# Substitutions in an antibody Fv designed against an anti-sigma factor antagonist

The target was an anti-sigma factor antagonist from Micrococcales.

Target sequence: MDTPLATLRPTPSAEVHTSPSHTILTLRGEIDAASAPDFAAAVTAAEQAARPTTVHAGAVTFMDSSGIALLARLATRTPGRLRLVDPPEVVQFLLSVTRIGDMVEIVAGGDSAT

Starting Fv, numbered sequentially along each chain: VH: QVQLVQSGAEVKKPGSSVKVSCKASGGIFSDYAISWVRQAPGQGLEWMGWILPFNGGTNYAQKFQGRVIITADESSNTAYMELNSLKSEDTAVYYCAKGLDDDDGLIALDLFNGLEIWGQGTMVTVSS VL: DIVLTQTPLSLPVSLGDQASISCRSSQSLPSRSAYNYRHWYLQKPGQSPKLLIYKASNRASGVPDRFSGSGSGTDFTLKISRVEAEDLGVYFCSQVPFYGIRTFGAGTKLELK

The predicted pose of the binder on its target:
Amino acid sequence: MDTPLATLRPTPSAEVHTSPSHTILTLRGEIDAASAPDFAAAVTAAEQAARPTTVHAGAVTFMDSSGIALLARLATRTPGRLRLVDPPEVVQFLLSVTRIGDMVEIVAGGDSAT
Amino acid sequence: QVQLVQSGAEVKKPGSSVKVSCKASGGIFSDYAISWVRQAPGQGLEWMGWILPFNGGTNYAQKFQGRVIITADESSNTAYMELNSLKSEDTAVYYCAKGLDDDDGLIALDLFNGLEIWGQGTMVTVSS
Amino acid sequence: DIVLTQTPLSLPVSLGDQASISCRSSQSLPSRSAYNYRHWYLQKPGQSPKLLIYKASNRASGVPDRFSGSGSGTDFTLKISRVEAEDLGVYFCSQVPFYGIRTFGAGTKLELK
Repeated sequence: MDTPLATLRPTPSAEVHTSPSHTILTLRGEIDAASAPDFAAAVTAAEQAARPTTVHAGAVTFMDSSGIALLARLATRTPGRLRLVDPPEVVQFLLSVTRIGDMVEIVAGGDSAT
Repeated sequence: QVQLVQSGAEVKKPGSSVKVSCKASGGIFSDYAISWVRQAPGQGLEWMGWILPFNGGTNYAQKFQGRVIITADESSNTAYMELNSLKSEDTAVYYCAKGLDDDDGLIALDLFNGLEIWGQGTMVTVSS
Repeated sequence: DIVLTQTPLSLPVSLGDQASISCRSSQSLPSRSAYNYRHWYLQKPGQSPKLLIYKASNRASGVPDRFSGSGSGTDFTLKISRVEAEDLGVYFCSQVPFYGIRTFGAGTKLELK
């Protein structure tokens, strides 16, 4: 039971799955300037696919202005309104205090189950 | 180049209310996050809350929840802080302040940054 | 509520001394990057506070390089390598954790012996 608090934090990561009609981007851990390289390839792939995009944010543990900027890039460079699934309270707060919140649709995780 | 100019000193009786104004010049007012900070004589700094003029969103320090109302008027580039049910311990200089701009150009996120631009302060004295 | 404990409350110095002021947060934050939102201010008599250090270690415009900020975990420090007369006044630490809530330390008066 001597696990340090640092080992309880998810490793920042991103995963992209692109179909002919849709892109799903899954984000995990802290999203800030320090972790931005861990997300870069997946975010670029989602932008280049240029399809309606859904971001799964349920495993995000922290976000700062760098993370909000990534969401803004996705929202402006993919068609339709960017969908954001299960954003944690810290992400919802950042959306509420920026103009970016108007560019994003927040959805509950059960909506896309099957 | 951003400047914040506050209304003048006020003397109030206990139980009354005070409303301090903070007029901004320079920049785009709707992009600011305006914080209010007070300082009692000989004491430290105490954050009261902030407002985002673009949507009217506020957050208040728990100590002042229920007594403070912070508002903004975009047509006059002015923020206001109203403190109700005044007590003698509310005697203080009241400051409005704006944080440094965010590195990514997201002006509203300056509410996390250091407070760079301060108003001149408004002395509010509450005496019986 | 998060409390910032600032030490010392009074710091007598001679000009040319190195000075160090510490600030400790009552609670740990859930990520390392959240600790970046820590700031330092100097207030001289009769003046509004002036920003010295923002986001942990960045000097504000016009602040000399004898000022430096650092921190580890819940503890953060302001150092002045050689105190000058214009550095006298009251120093405040600050932290802005989640949700834009600002907390200030009680202040450290830097004064001549």

All structures and effects came from computational prediction, and none was confirmed by experiment.

## Candidate 1

With the starting design as the baseline, heavy-chain Leu52→Ile and Asp104→Asn raised predicted affinity for the target. In CDR-H2, Ile52 lay against target Val97 as leucine had. In CDR-H3, Asn104 kept the hydrogen bond to target Ser65 and added packing against Ser65 and Ala69, suggesting that a neutral amide suited this uncharged helical patch. Light-chain residues 31–33 also gained hydrogen bonds to target Glu30. Neither substitution was tested alone, and both were carried forward in the parent, the best design so far.

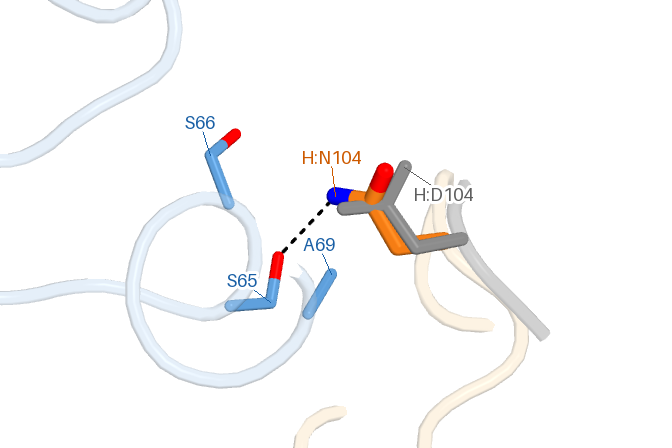
Heavy-chain Asp104→Asn, with the old side chain in gray, the new one in orange, and target Ser65, Ser66 and Ala69 in blue. Throughout, dashed lines are the polar contacts of just the one model drawn; only those that persist from model to model count as bonds in the text.

## Candidate 2

The predicted affinity conferred by heavy-chain Asn104→Arg and Phe112→Leu trailed that of the parent by a wide margin. Asn104 had hydrogen-bonded to target Ser65, and Phe112 had rested against target Phe93 and Leu94. The variant could not be placed reliably. Arginine may have been too long for the first site, or leucine too small for the second.

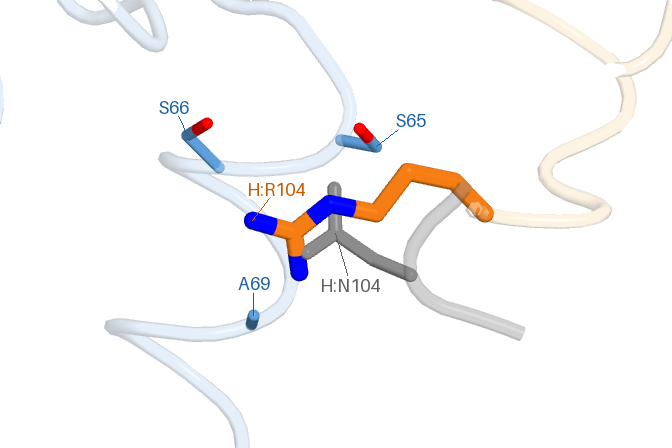
Heavy-chain Asn104→Arg beside target Ser65, Ser66 and Ala69.

## Candidate 3

Heavy-chain Leu106→Pro and Leu109→Met, when placed in the parent, shifted modelled binding unfavorably. In CDR-H3, Leu106 had covered target Ser65, Ile68 and Ile100, whereas proline made no lasting contact. Leu109 had met target Ser65 and Thr98, whereas methionine only grazed Ser65 and Leu94. Heavy-chain Phe112 also lost target Phe93. Reduced hydrophobic coverage was a plausible cause.

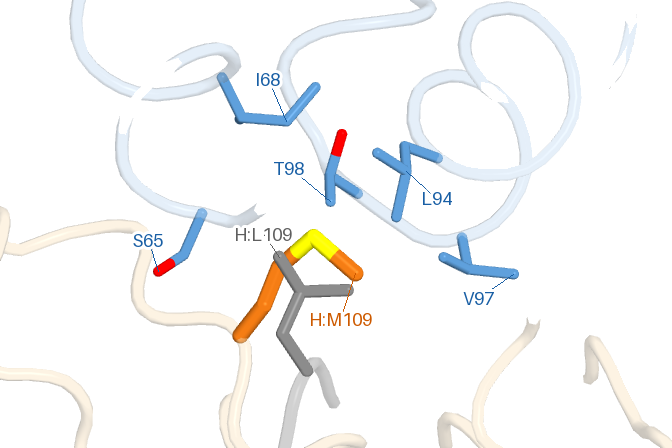
Heavy-chain Leu109→Met with target Ser65, Ile68, Leu94, Val97 and Thr98.

## Candidate 4

Relative to the parent, light-chain Leu29→Val and Tyr99→Asn sharply lowered computed affinity. Leu29 in CDR-L1 had hydrogen-bonded through its backbone to target Arg9, and Tyr99 in CDR-L3 had lain against target Glu89 and Phe93. No dependable complex emerged. The small, polar asparagine probably could not replace the ring, and β-branched valine may have altered CDR-L1.

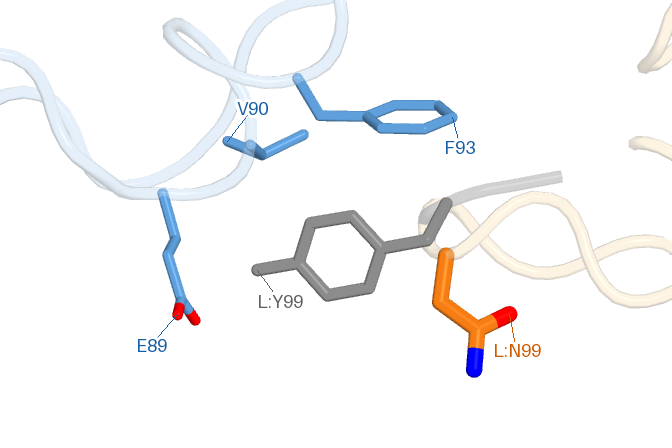
Light-chain Tyr99→Asn near target Glu89, Val90 and Phe93.

## Candidate 5

The affinity expected from heavy-chain Ala108→Tyr and light-chain Tyr37→Pro fell far below that of the parent. Both original residues were peripheral, with Ala108 brushing target Val97 and Tyr37 brushing target Phe62 and Asp64. These slight contacts did not explain the loss, and the variant's position was uncertain. Added bulk in CDR-H3 or a backbone constrained by proline could have distorted the loops.

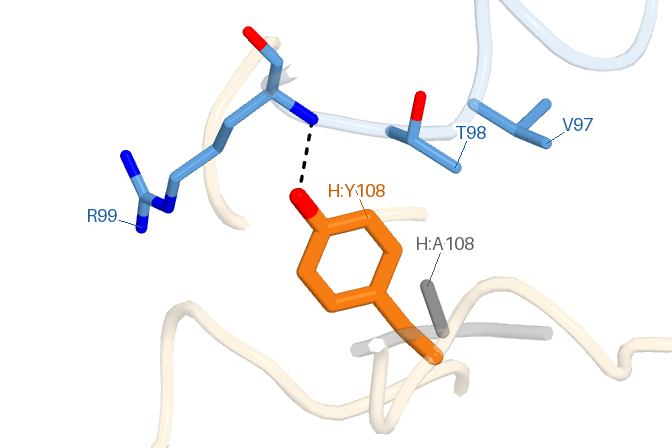
Heavy-chain Ala108→Tyr beside target Val97, Thr98 and Arg99.

## Candidate 6

Introducing heavy-chain Asn104→Thr and light-chain Leu29→Asn into the parent caused a large unfavorable shift in predicted binding. The parent's residues had hydrogen-bonded to target Ser65 and Arg9, respectively, but no new contacts could be assigned reliably. Threonine may have lacked the reach of asparagine. Because Leu29 had bonded through its backbone, any role for its side chain probably lay in supporting the loop.

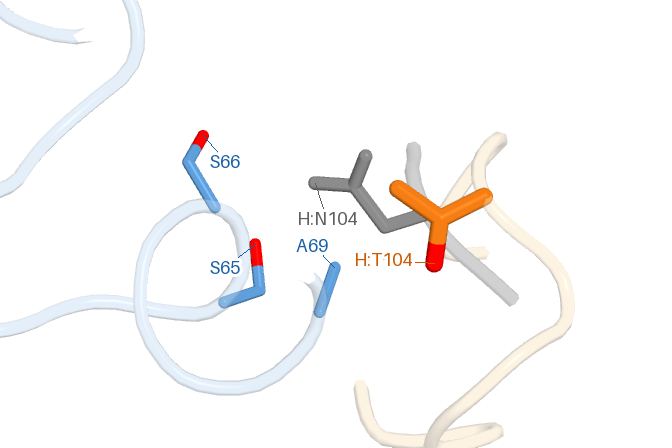
Heavy-chain Asn104→Thr with target Ser65, Ser66 and Ala69.

## Candidate 7

Against the parent baseline, heavy-chain Phe54→Leu and light-chain Leu29→Phe greatly reduced modelled affinity. Phe54 in CDR-H2 had spanned target Val97, Thr98 and Arg99, a stretch that leucine might cover less fully. Like the earlier variants at light-chain Leu29, this one gave no trustworthy binding geometry. That pattern suggested a specific fit for leucine, although a second substitution was always present.

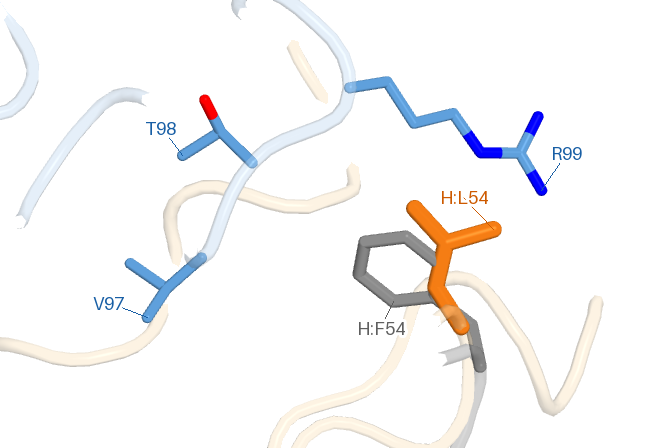
Heavy-chain Phe54→Leu near target Val97, Thr98 and Arg99.

## Candidate 8

The computed affinity conferred by light-chain Ala34→Phe and Gly100→Lys trailed that of the parent. Phe34 contacted target Phe62 as alanine had, and Lys100 packed against target Phe93, which glycine had scarcely reached. However, light-chain Ser33 lost its backbone hydrogen bond to target Glu30. The larger side chains may have displaced CDR-L1 enough to outweigh the added packing.

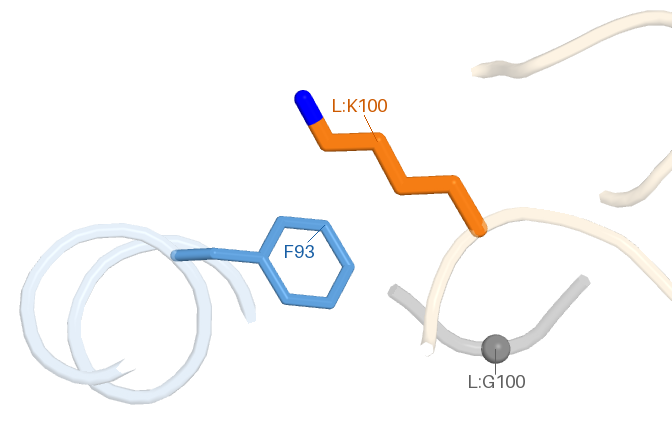
Light-chain Gly100→Lys beside target Phe93.

## Candidate 9

Heavy-chain Asn104→Phe and light-chain Ser31→Gly, placed in the parent, weakened predicted binding. Phe104 lay over target Ser65, Ser66 and Ala69 but lacked the hydrogen bond to Ser65. Gly31 bonded to target Glu30 through its backbone but gave up serine's packing against target Phe62, and light-chain Ser33 lost its bonds to Glu30. Nonpolar contact apparently did not compensate for the lost polar interactions.

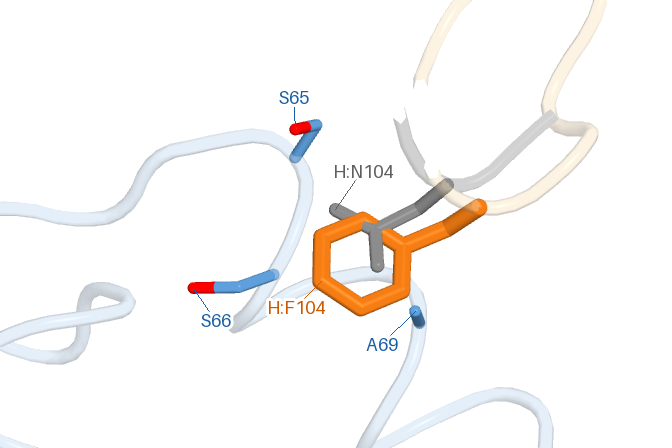
Heavy-chain Asn104→Phe with target Ser65, Ser66 and Ala69.

## Candidate 10

With the parent as the baseline, heavy-chain Ile107→Pro and light-chain Phe98→Tyr raised expected affinity. Tyr98 in CDR-L3 preserved the aromatic contact with target Phe62 and also reached Val90. Ile107 had only skimmed target Val97, Thr98 and Arg99, and proline skimmed the first two, so any benefit there may have come from stiffening CDR-H3. Their contributions were not separated, and both entered the new parent.

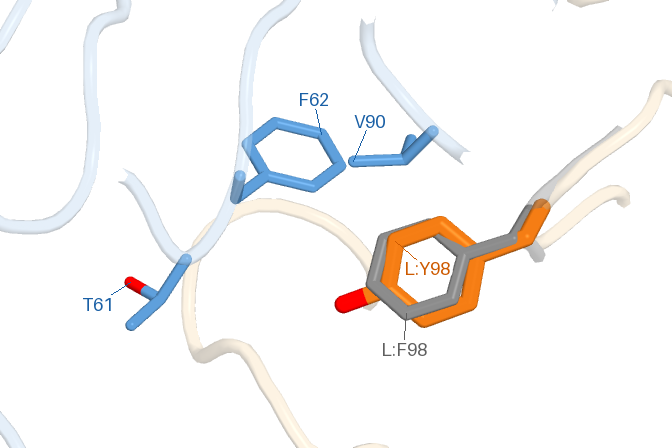
Light-chain Phe98→Tyr near target Thr61, Phe62 and Val90.

## Candidate 11

The affinity predicted for heavy-chain Asp102→Ser and Pro107→Ile lagged far behind that of the parent. Asp102 in CDR-H3 had hydrogen-bonded to target Ser65, while Pro107 had made only marginal contact. The variant had no well-defined placement. Since an earlier parent had accommodated Ile107, the shorter, uncharged serine was a likely contributor, although its effect was not isolated.

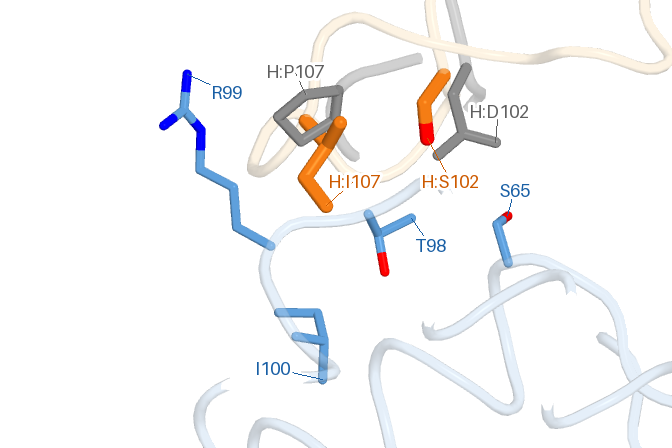
Heavy-chain Pro107→Ile and Asp102→Ser, superimposed on the parent's pose, with target Ser65, Thr98, Arg99 and Ile100.

## Candidate 12

In the parent, heavy-chain Phe54→Ile and light-chain Tyr98→Phe shifted computed binding very unfavorably. Ile54 retained target Arg99 but lost Val97 and Thr98, and the salt bridge from heavy-chain Asp31 to target Arg99 disappeared. Phe98 held neither of tyrosine's contacts with target Phe62 and Val90. Together with candidate 7, this suggested that heavy-chain position 54 favored a broad aromatic face.

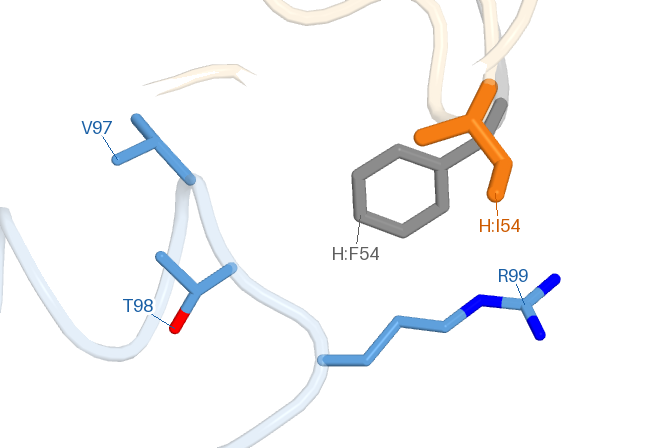
Heavy-chain Phe54→Ile beside target Val97, Thr98 and Arg99.

## Candidate 13

Compared with the parent, light-chain Arg32→Lys and Tyr99→Ser lowered predicted affinity. Lys32 conserved the charge but lost the backbone hydrogen bond to target Glu30. Ser99 only brushed target Phe93, where tyrosine had covered both Glu89 and Phe93. Heavy-chain Leu111 gained contact with target Phe93, apparently without making up for these losses.

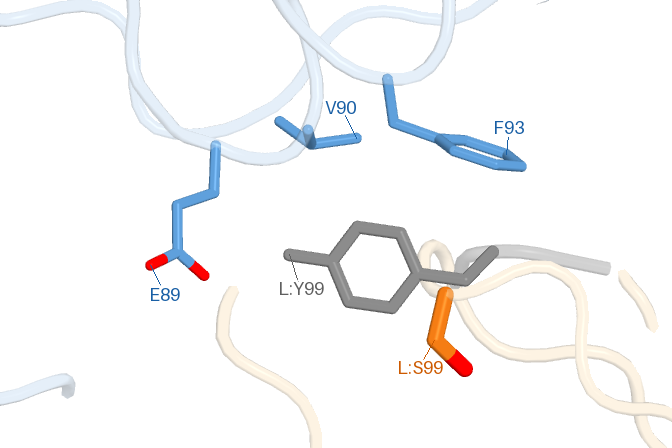
Light-chain Tyr99→Ser with target Glu89, Val90 and Phe93.

## Candidate 14

The modelled affinity conferred by heavy-chain Asp102→Leu and light-chain Tyr99→His was far below that of the parent. His99 kept the packing against target Glu89 and Phe93 and added a hydrogen bond to Glu89. Leu102 touched target Ser65 but could not reproduce aspartate's hydrogen bond, and heavy-chain Asn104 lost its own bond to that serine. Disruption around target Ser65 thus seemed the likelier cause, despite gains elsewhere such as a bond from light-chain Tyr37 to target Asp64.

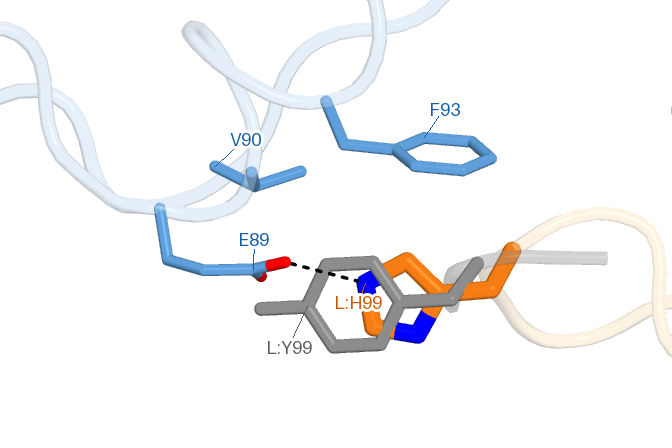
Light-chain Tyr99→His near target Glu89, Val90 and Phe93.

## Candidate 15

Heavy-chain Gly57→Lys and Ala108→Gly, when placed in the parent, shifted predicted binding favorably. Gly57 in CDR-H2 had made no persistent contact, whereas lysine lay along target Phe93, Ser96 and Val97, presumably using its long aliphatic segment to cover the helix. Gly108, like alanine, only grazed target Val97. Heavy-chain Trp50 and light-chain Tyr99 also gained contacts with target Val97 and Val90, respectively. The gain belonged to the pair, and both were carried forward.

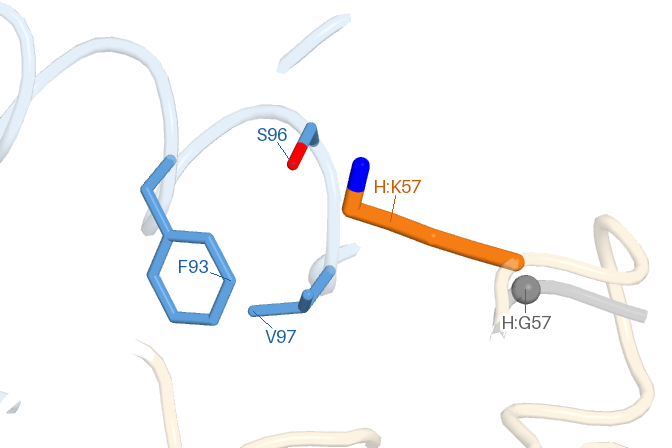
Heavy-chain Gly57→Lys beside target Phe93, Ser96 and Val97.

## Candidate 16

With the parent as the reference, light-chain Pro97→Leu and Gly100→Phe kept computed affinity near baseline. Neither residue at CDR-L3 position 97 engaged the target steadily. Phe100 turned a marginal contact into packing against target Phe93, Leu94 and Val97, but heavy-chain Phe112 lost target Phe93 and met Phe62 instead. Contacts seemed mainly to have been redistributed, and the parent was retained.

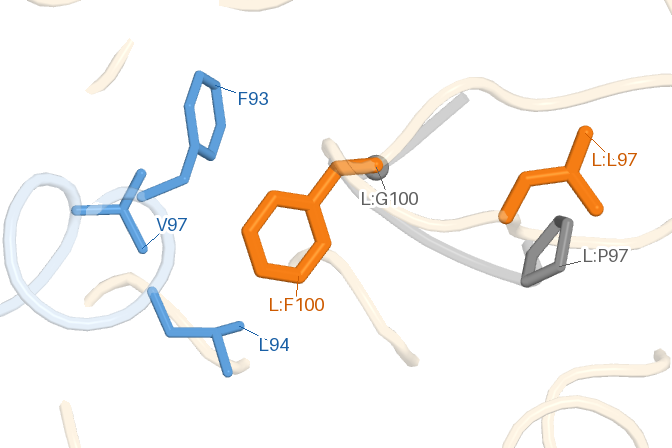
Light-chain Gly100→Phe and Pro97→Leu with target Phe93, Leu94 and Val97.

## Candidate 17

The expected affinity conferred by light-chain Pro30→Arg and Ala56→Val roughly equalled that of the parent. Pro30 had made a backbone hydrogen bond to target Arg9, whereas Arg30 merely skimmed target Glu30, and light-chain Arg32 lost its salt bridge to that glutamate. Position 56 in CDR-L2 made no stable contact in either form. The contacts did not explain why these losses were tolerated, and neither substitution was kept.

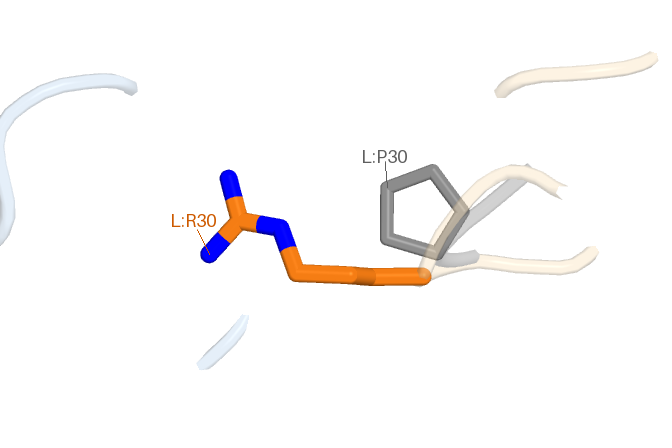
Light-chain Pro30→Arg, with no target residue close enough to be drawn.

## Final design and target preferences

Candidate 15 was the best overall, with a confidently modelled interface and predicted binding far better than at the start. It carried heavy-chain Leu52→Ile, Gly57→Lys, Asp104→Asn, Ile107→Pro and Ala108→Gly, together with light-chain Phe98→Tyr.

Final sequence: VH: QVQLVQSGAEVKKPGSSVKVSCKASGGIFSDYAISWVRQAPGQGLEWMGWIIPFNGKTNYAQKFQGRVIITADESSNTAYMELNSLKSEDTAVYYCAKGLDDDNGLPGLDLFNGLEIWGQGTMVTVSS VL: DIVLTQTPLSLPVSLGDQASISCRSSQSLPSRSAYNYRHWYLQKPGQSPKLLIYKASNRASGVPDRFSGSGSGTDFTLKISRVEAEDLGVYFCSQVPYYGIRTFGAGTKLELK

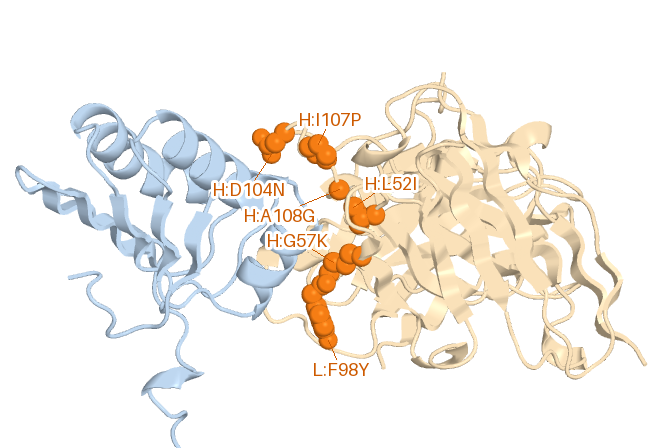
The final complex, with the target in pale blue, the binder in pale orange and side chains that differ from the start as orange spheres.

The predictions favored aromatic and long aliphatic side chains along target residues 89–99. These came from heavy-chain Trp50, Phe54, Lys57, Leu109, Leu111 and Phe112 and light-chain Tyr99, with acidic heavy-chain Asp31 pairing with target Arg99. At target Ser65, they favored compact hydrogen-bonding partners, heavy-chain Asp102 and Asn104, beside hydrophobic Leu106. The target's acidic Glu30 and Asp32 were met by polar or basic light-chain Ser31, Arg32 and Ser33.

Because substitutions came in pairs, preferences at single positions remained inferences. In the heavy chain, the predictions argued against aliphatic replacements for Phe54, disturbing the Asp102 and Asn104 pair, and exchanging Leu106 and Leu109 together. In the light chain, they disfavored replacing Leu29 or Tyr99, and candidates with added bulk at Gly100 gained local contact without gaining predicted affinity.